The surface to be covered lies on the prefoldin alpha subunit from Saccharomycetales, part of a chaperone that passes unfolded proteins to a larger folding machine. Most of it is formed by the faces of two long helices, with a small contribution from nearby strands and a loop. The binder is an 88-residue minibinder that lays two helices and the loop between them across this surface.

Target sequence: MSIDITKLEPEQVLQLRKQFESELDHFTTSLNALSVALNRYKECIANINQVSDKNAEGKEILVPLSSSLYVPGKVKDNDKFLVDVGTGYYVEKNAKDSIEFYNSRIQQLNKDYQQVTSIINEKSQTLQRVDQVLREKAHQVEKNQAAQAQAQK

Starting binder sequence: SSYKIFIRFVLREYRAGVLPPEAIEFLLRRATEFVGEVVDAMERAGDDSPEAVRELRQLRALRPRLERAVREGDFDRTARLLEEVLRV

Here is the predicted structure of the unmutated complex.
Amino acid sequence: MSIDITKLEPEQVLQLRKQFESELDHFTTSLNALSVALNRYKECIANINQVSDKNAEGKEILVPLSSSLYVPGKVKDNDKFLVDVGTGYYVEKNAKDSIEFYNSRIQQLNKDYQQVTSIINEKSQTLQRVDQVLREKAHQVEKNQAAQAQAQK
Amino acid sequence: SSYKIFIRFVLREYRAGVLPPEAIEFLLRRATEFVGEVVDAMERAGDDSPEAVRELRQLRALRPRLERAVREGDFDRTARLLEEVLRV
Repeated sequence: MSIDITKLEPEQVLQLRKQFESELDHFTTSLNALSVALNRYKECIANINQVSDKNAEGKEILVPLSSSLYVPGKVKDNDKFLVDVGTGYYVEKNAKDSIEFYNSRIQQLNKDYQQVTSIINEKSQTLQRVDQVLREKAHQVEKNQAAQAQAQK
Repeated sequence: SSYKIFIRFVLREYRAGVLPPEAIEFLLRRATEFVGEVVDAMERAGDDSPEAVRELRQLRALRPRLERAVREGDFDRTARLLEEVLRV
């Protein structure tokens, strides 16, 4: 922290606190978005492994037509997958390449998760210092008001 | 300036194309909300220095355009507008 917040007026410290709280909330909720994405990609890998299993070849699966209606079906080719590589653009990949793709995305998202966690920790520590300064300034205002009231008597 | 850290993070995720659509759309909405919060905070602070007045004016102009882009689901435009925020 390069700014001495103890020199700021109480209203300025309050606005700084609100800004740090808002920013912390946005980063915290972004962890949820990262976690959802991570789980989705891990599920994709699990599904690829399940479909690609040699013991699963030709086995009947249930294909949803809607959330309440399924039909039996079989996988015709268990080594061809359409992978969304970004913005809804799908590329055909075999099981090995699909798993490598999703693992690469998982690796990148884990790095991002750790980075956001570090930012959250740093801002939480800063917020604690801002809270302490705000309490000290509020206490000093009470002391000054009491002293002024006493001097006027 | 410190408010730009979250916006930079969101734009980095958008450019990387790693997140699924619903996740990046969520982050773009959060970044847009944060711009509005920053504008509100700057208005309450009442800093009348020339730099603060110019910054607030630029963010005020961008805010409704950002909010419209999000409402219309135009997330490419949302990202472009957030890039403009970083240049403020």

The target's first helix offers a nonpolar strip, with F27, A33, L34, V36 and A37, flanked by polar and charged groups: S22, E23, D25, H26 and R40. Its later helix adds L109, V116 and I119, along with R105, D112 and K123. In the starting design, binder residues I5, F6 and F9 packed around target F27, while R12 formed a salt bridge with D112. L19 and P20, in the binder's loop, covered L34, A37 and Y41. On the binder's second helix, R30 paired with D25, F34 lay against S22, E23 and H26, and E37 hydrogen-bonded to S22 and H26. Structures and binding effects alike are computed estimates here, and only experiments could confirm them.

The first mutant combined F9L, A16E and F26L. Binder F9 had packed on target F27, S30 and V116, and F26 on T29 and A33; A16 had no steady contact. This mutant was expected to be a stronger binder than the starting design, and it became the current lead. L9 now packed on D112 and V116, L26 kept T29, and E16 came only lightly near R105 and Q108. One inference is that E16's negative charge suited the positive R105, but the three substitutions were not separated.

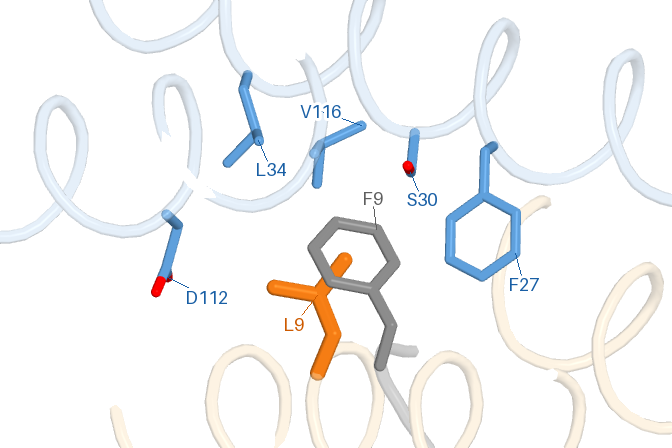
Close-up of F9L, with the old side chain in gray, the new one in orange and target residues F27, S30, L34, D112 and V116 in blue. The close-ups each come from a single predicted structure, whose polar contacts are dashed; the description keeps to bonds found in a majority of the models.

The next mutant carried S2Y, I5S and E37S. In the current lead, S2 hydrogen-bonded to target K123, I5 packed on F27, and E37 hydrogen-bonded to S22 and H26. The combination was expected to be a much weaker binder, so the lead stood. The model settled on no reliable placement, leaving no new contacts to read. Serine is small and polar, so I5S probably gave up nonpolar packing, though its share of the loss is unknown.

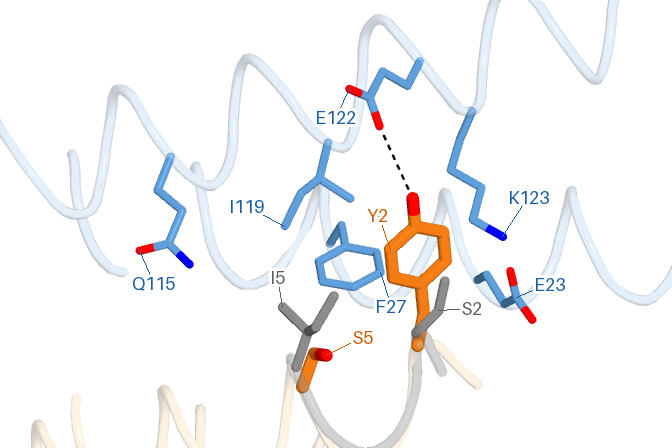
Close-up of S2Y and I5S, with target residues E23, F27, Q115, I119, E122 and K123.

R30Q, E33I and E37K were then made together on the second helix. R30 had formed a salt bridge with target D25 and hydrogen bonds to H26 and T29; E33 had only grazed H26; E37 had bonded to S22 and H26. Affinity was expected to fall sharply, and the current lead was kept. Again the predicted pose was too uncertain to interpret. Uncharged glutamine could not have preserved the salt bridge with D25, a likely but unisolated part of the loss.

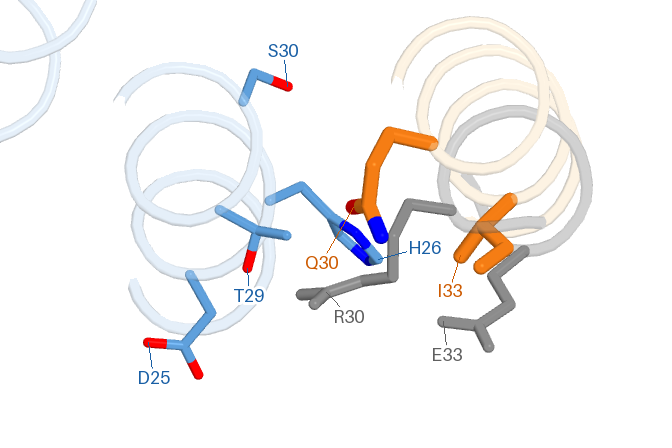
Close-up of R30Q and E33I, with target residues D25, H26, T29 and S30.

Another mutant joined F6W, L26F and F34H. F6 had packed on target H26 and F27, L26 on T29, and F34 on E23 and H26. It was expected to be a far weaker binder than the current lead, which was retained. W6 still packed on H26 and F27 and added hydrogen bonds to S30 and the backbone of H26, and F26 still met T29. H34, however, kept only H26. The more polar histidine may have packed less well than phenylalanine, but the blame cannot be assigned among the three.

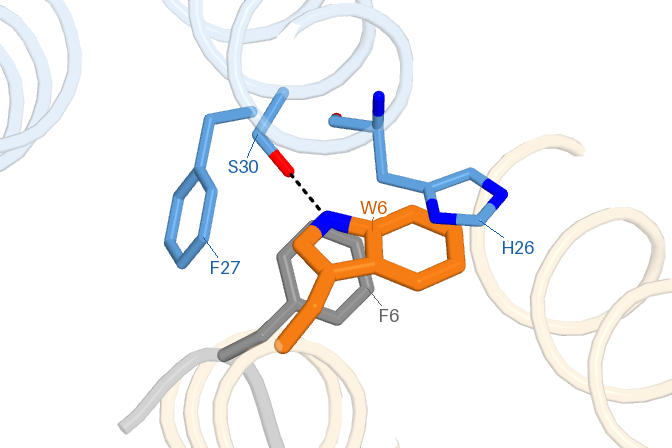
Close-up of F6W, with target residues H26, F27 and S30.

E13P was a single substitution on the first helix, where E13 sat close to target D112, negative charge facing negative charge. It was expected to enhance affinity, and this mutant became the current lead. P13 made no steady contact of its own, while nearby I5 shifted from F27 to I119. The gain therefore probably came from removing a repulsion. Proline often disturbs helices, so its acceptance here should not be taken as a general rule.

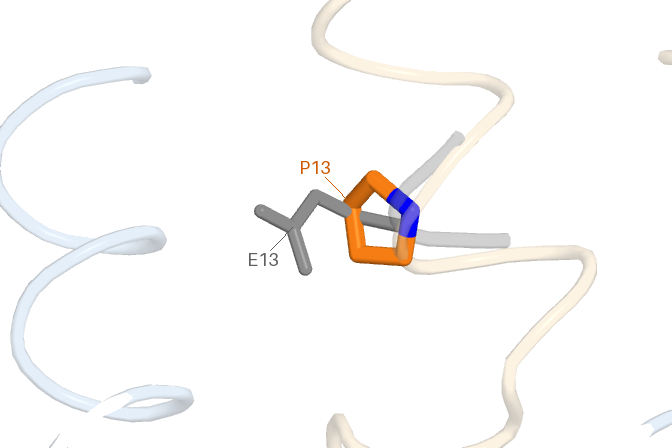
Close-up of E13P, with the old binder laid onto the new pose and no target residue close enough to be drawn.

R12Q and E37Y were tried as a pair. R12 packed on target Q108 and formed a salt bridge with D112; E37 hydrogen-bonded to S22 and H26. The double mutant was expected to bind much more weakly, and the lead did not change. No dependable pose emerged. Glutamine has no charge with which to answer D112, which may explain part of the drop, but the effect of E37Y was not separated.

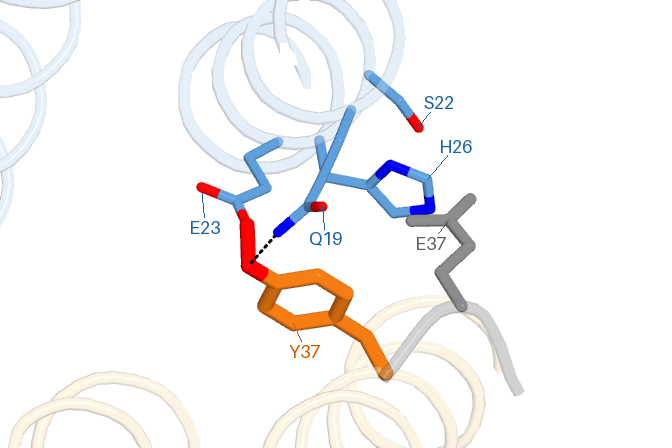
Close-up of E37Y, with target residues Q19, S22, E23 and H26.

I5W and F6G altered neighboring residues on the first helix. I5 had packed on target I119, and F6 on H26, F27 and S30. Together they were expected to reduce affinity greatly, leaving the current lead in place. W5 reached F27, Q115, V116 and I119, whereas G6 made only slight contact with H26 and F27. Since W5 gained contacts, the missing aromatic side chain at position 6 is the likelier cause, although no single substitution tested this.

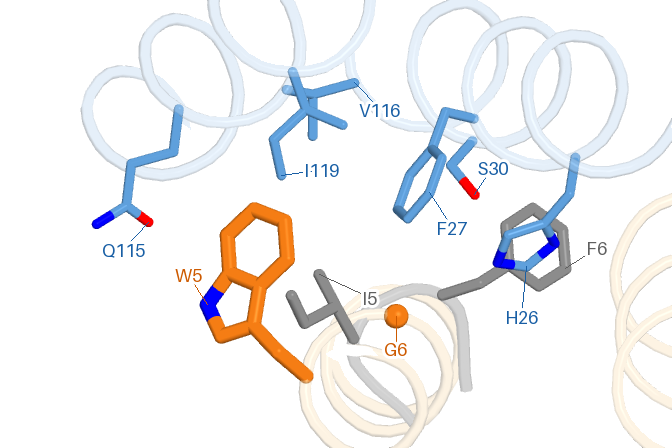
Close-up of I5W and F6G, with target residues H26, F27, S30, Q115, V116 and I119.

The R30G mutant tested one position alone, that of the arginine paired with target D25. It was expected to be a weaker binder, so the current lead remained. G30 merely brushed H26. With no side chain to carry a positive charge, glycine lost the salt bridge, the simplest explanation for the decline.

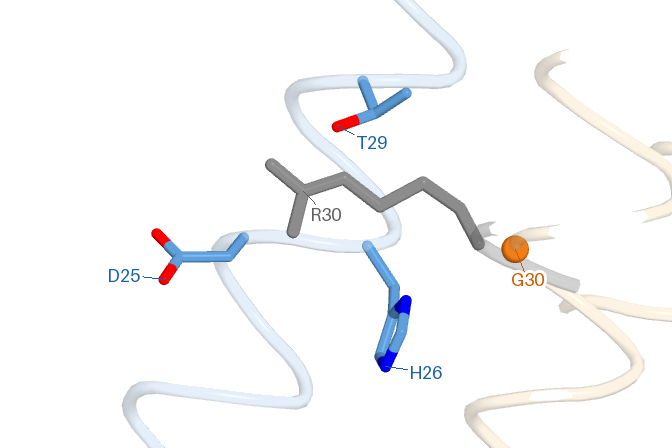
Close-up of R30G, with target residues D25, H26 and T29.

F34Q replaced the phenylalanine that packed on target E23, H26 and F27. Alone, this substitution was expected to weaken binding severely, and the lead was kept. Q34 retained only the contact with H26. A polar side chain probably could not replace the broad nonpolar packing of the aromatic ring.

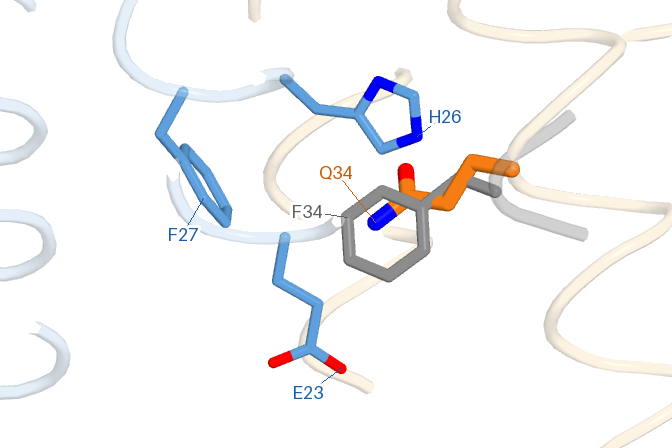
Close-up of F34Q, with target residues E23, H26 and F27.

L19I, R30K and R44Q came next as a set. L19 had packed on target A33, V36 and A37, R30 had paired with D25, and R44 had packed on Q15. The mutant was expected to be a weaker binder, and the current lead stayed. I19 lost V36, and Q44 hardly touched Q15, but K30 kept the salt bridge and also packed on H26 and T29. Reduced packing at positions 19 and 44 is a possible reason, with no way to divide it between them.

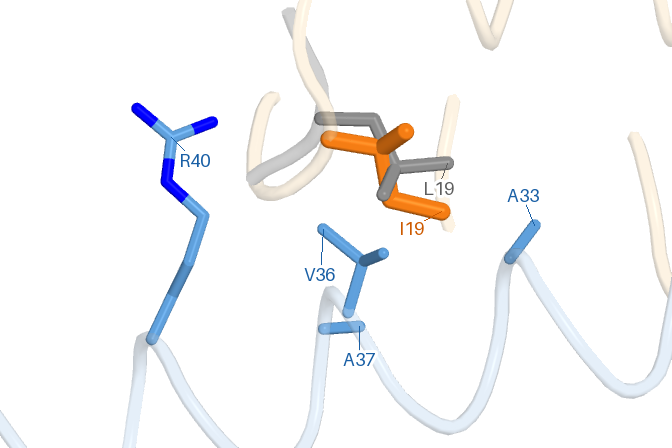
Close-up of L19I, with target residues A33, V36, A37 and R40.

F34D put an acid at the position where F34 packed on target E23, H26 and F27. It was expected to reduce affinity by a large margin, so the lead was unchanged. D34 formed a hydrogen bond to H26 but lost the packing. One polar contact evidently did not make up for the missing aromatic surface in the prediction.

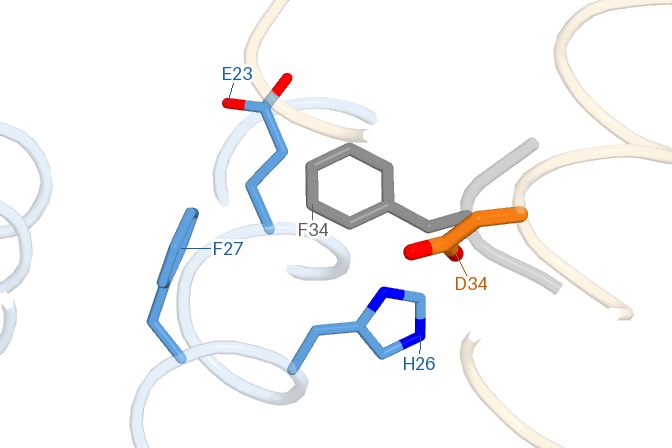
Close-up of F34D, with target residues E23, H26 and F27.

E37Q exchanged a charged side chain for a neutral one of similar size. E37 had hydrogen-bonded to target S22 and H26. The mutant was expected to bind about as well as the current lead, which was retained. Q37 made the same two hydrogen bonds, suggesting that polarity mattered more here than negative charge.

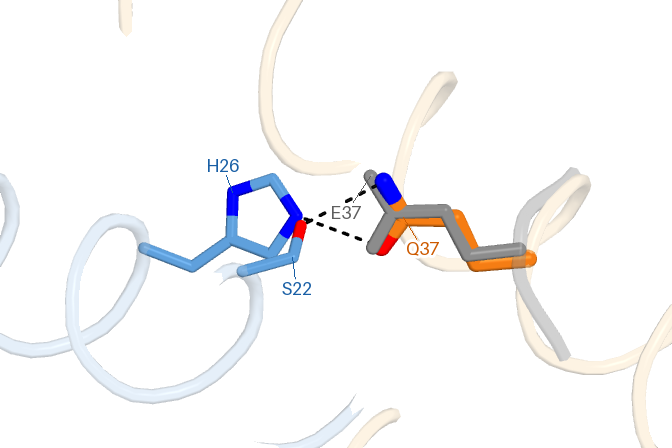
Close-up of E37Q, with target residues S22 and H26.

L19A shortened the loop side chain that packed on target A33, V36 and A37. On its own it was expected to make a weaker binder, and the lead held. A19 only skimmed R40. Alanine was probably too small to fill the space over the nonpolar strip.

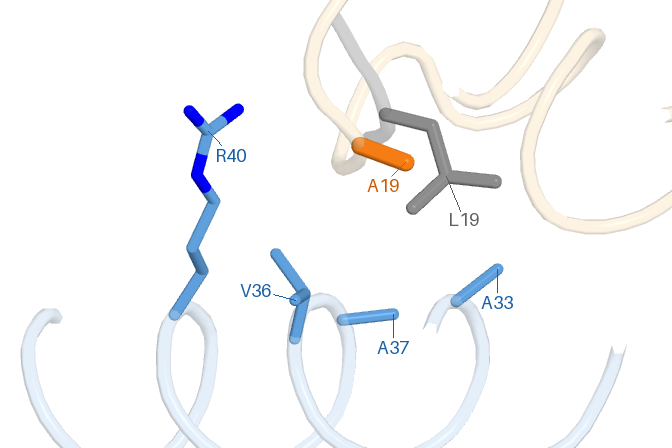
Close-up of L19A, with target residues A33, V36, A37 and R40.

S2N and P13L were then combined on the first helix. S2 had hydrogen-bonded to target K123, while P13 had no steady contact. This mutant was expected to be a stronger binder and became the current lead. N2 packed on F27 rather than bonding to K123, and L13 lay lightly against L34, A37 and L109. Nonpolar leucine suits those neighbors, which may have helped, but the contribution of each substitution remains unknown.

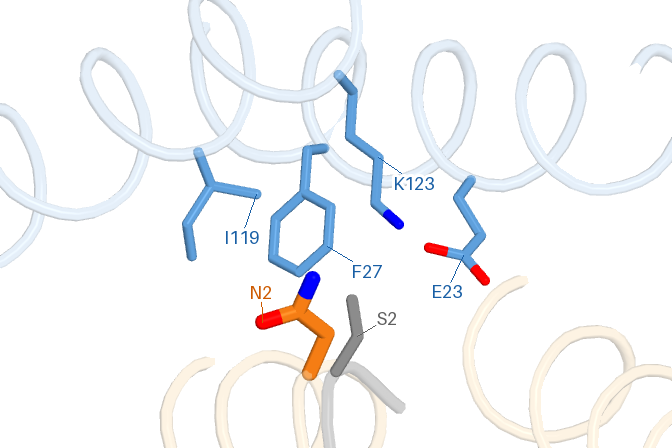
Close-up of S2N, with target residues E23, F27, I119 and K123.

P20W was paired with E37Q. P20 packed on target R40, and E37 hydrogen-bonded to S22 and H26. The mutant was expected to match the current lead closely, so nothing was carried forward. W20 still packed on R40, and Q37 kept both hydrogen bonds. The preserved contacts fit the lack of change.

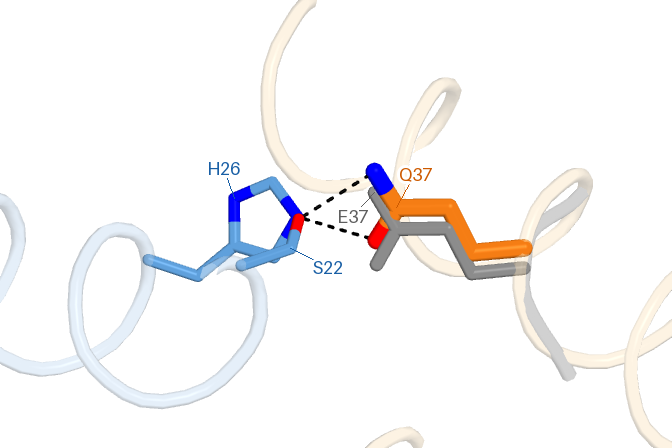
Close-up of E37Q, with target residues S22 and H26.

N2D and F6Y changed two residues near target F27. N2 had packed on F27, and F6 on H26, F27 and S30. No real difference in affinity was expected, and the current lead stayed. D2 gained a salt bridge with K123 but also sat near the negative E23, while Y6 kept all of F6's contacts. The opposing charge effects at position 2 may have largely cancelled.

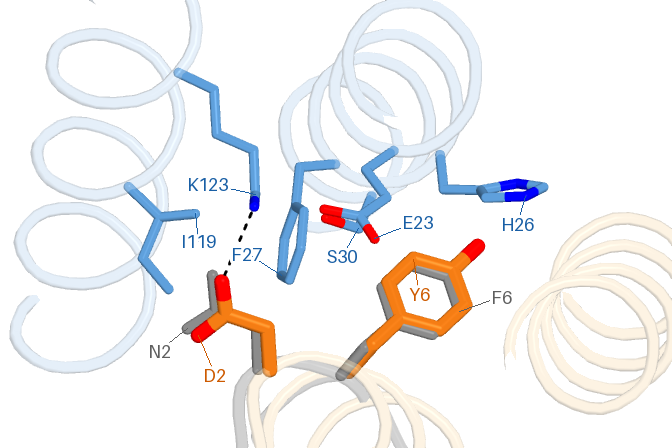
Close-up of F6Y and N2D, with target residues E23, H26, F27, S30, I119 and K123.

The last mutant carried I5L, L9F and L27Q. I5 had packed on target I119, L9 on L34 and D112, and L27 on T29, S30 and A33. It was expected to bind about equally well, and the current lead was kept. L5 made only light contact with Q115 and I119; F9 packed on F27, D112, Q115 and V116; Q27 hydrogen-bonded to T29 and kept A33. Gains and losses may have balanced, though the contacts cannot show how.

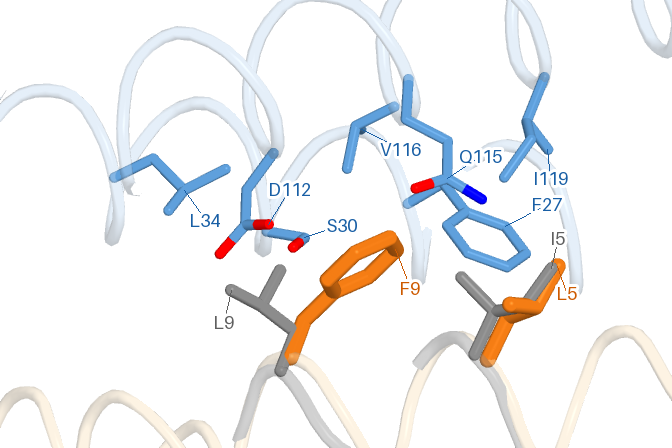
Close-up of L9F and I5L, with target residues F27, S30, L34, D112, Q115, V116 and I119.

The best design overall was thus the mutant with S2N and P13L, which also carried F9L, A16E and F26L from earlier. It is expected to be a much stronger binder than the starting design.

Final binder sequence: SNYKIFIRLVLRLYREGVLPPEAIELLLRRATEFVGEVVDAMERAGDDSPEAVRELRQLRALRPRLERAVREGDFDRTARLLEEVLRV

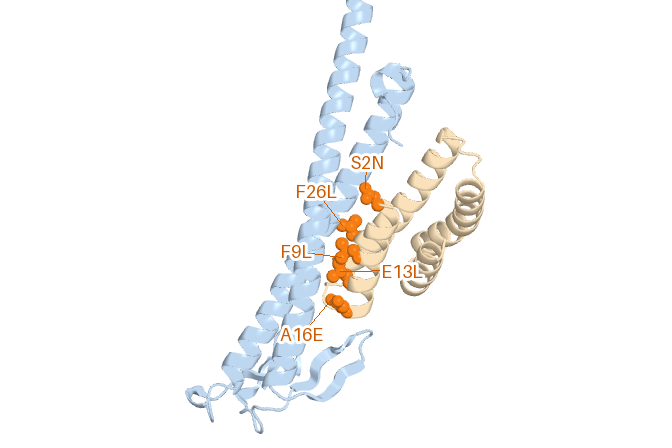
The whole final complex, with the target in pale blue, the binder in pale orange and the side chains that differ from the start as orange spheres.

The predictions favor a binder that matches this target's nonpolar strip and its charged edges separately. The clearest demand is at binder position 34, where phenylalanine covers target E23, H26 and F27; glutamine and aspartate each cost a great deal alone. Position 19 needs a full-sized nonpolar side chain, since alanine weakened predicted binding. Position 6 appears to want an aromatic ring, with tyrosine tolerated in combination, though glycine and tryptophan were tested only alongside other changes.

Charge matters at position 30, where arginine answers D25 and glycine was worse. R12 appears to serve D112 in the same way, but was never tested alone. An acid at position 13 is best avoided beside D112, while leucine there came with a further predicted gain shared with S2N. Position 37 needs a polar side chain that can reach S22 and H26, and glutamate and glutamine served equally. Preferences at positions 2, 5, 9, 26 and 27 remain less certain, because their substitutions were always made in combination.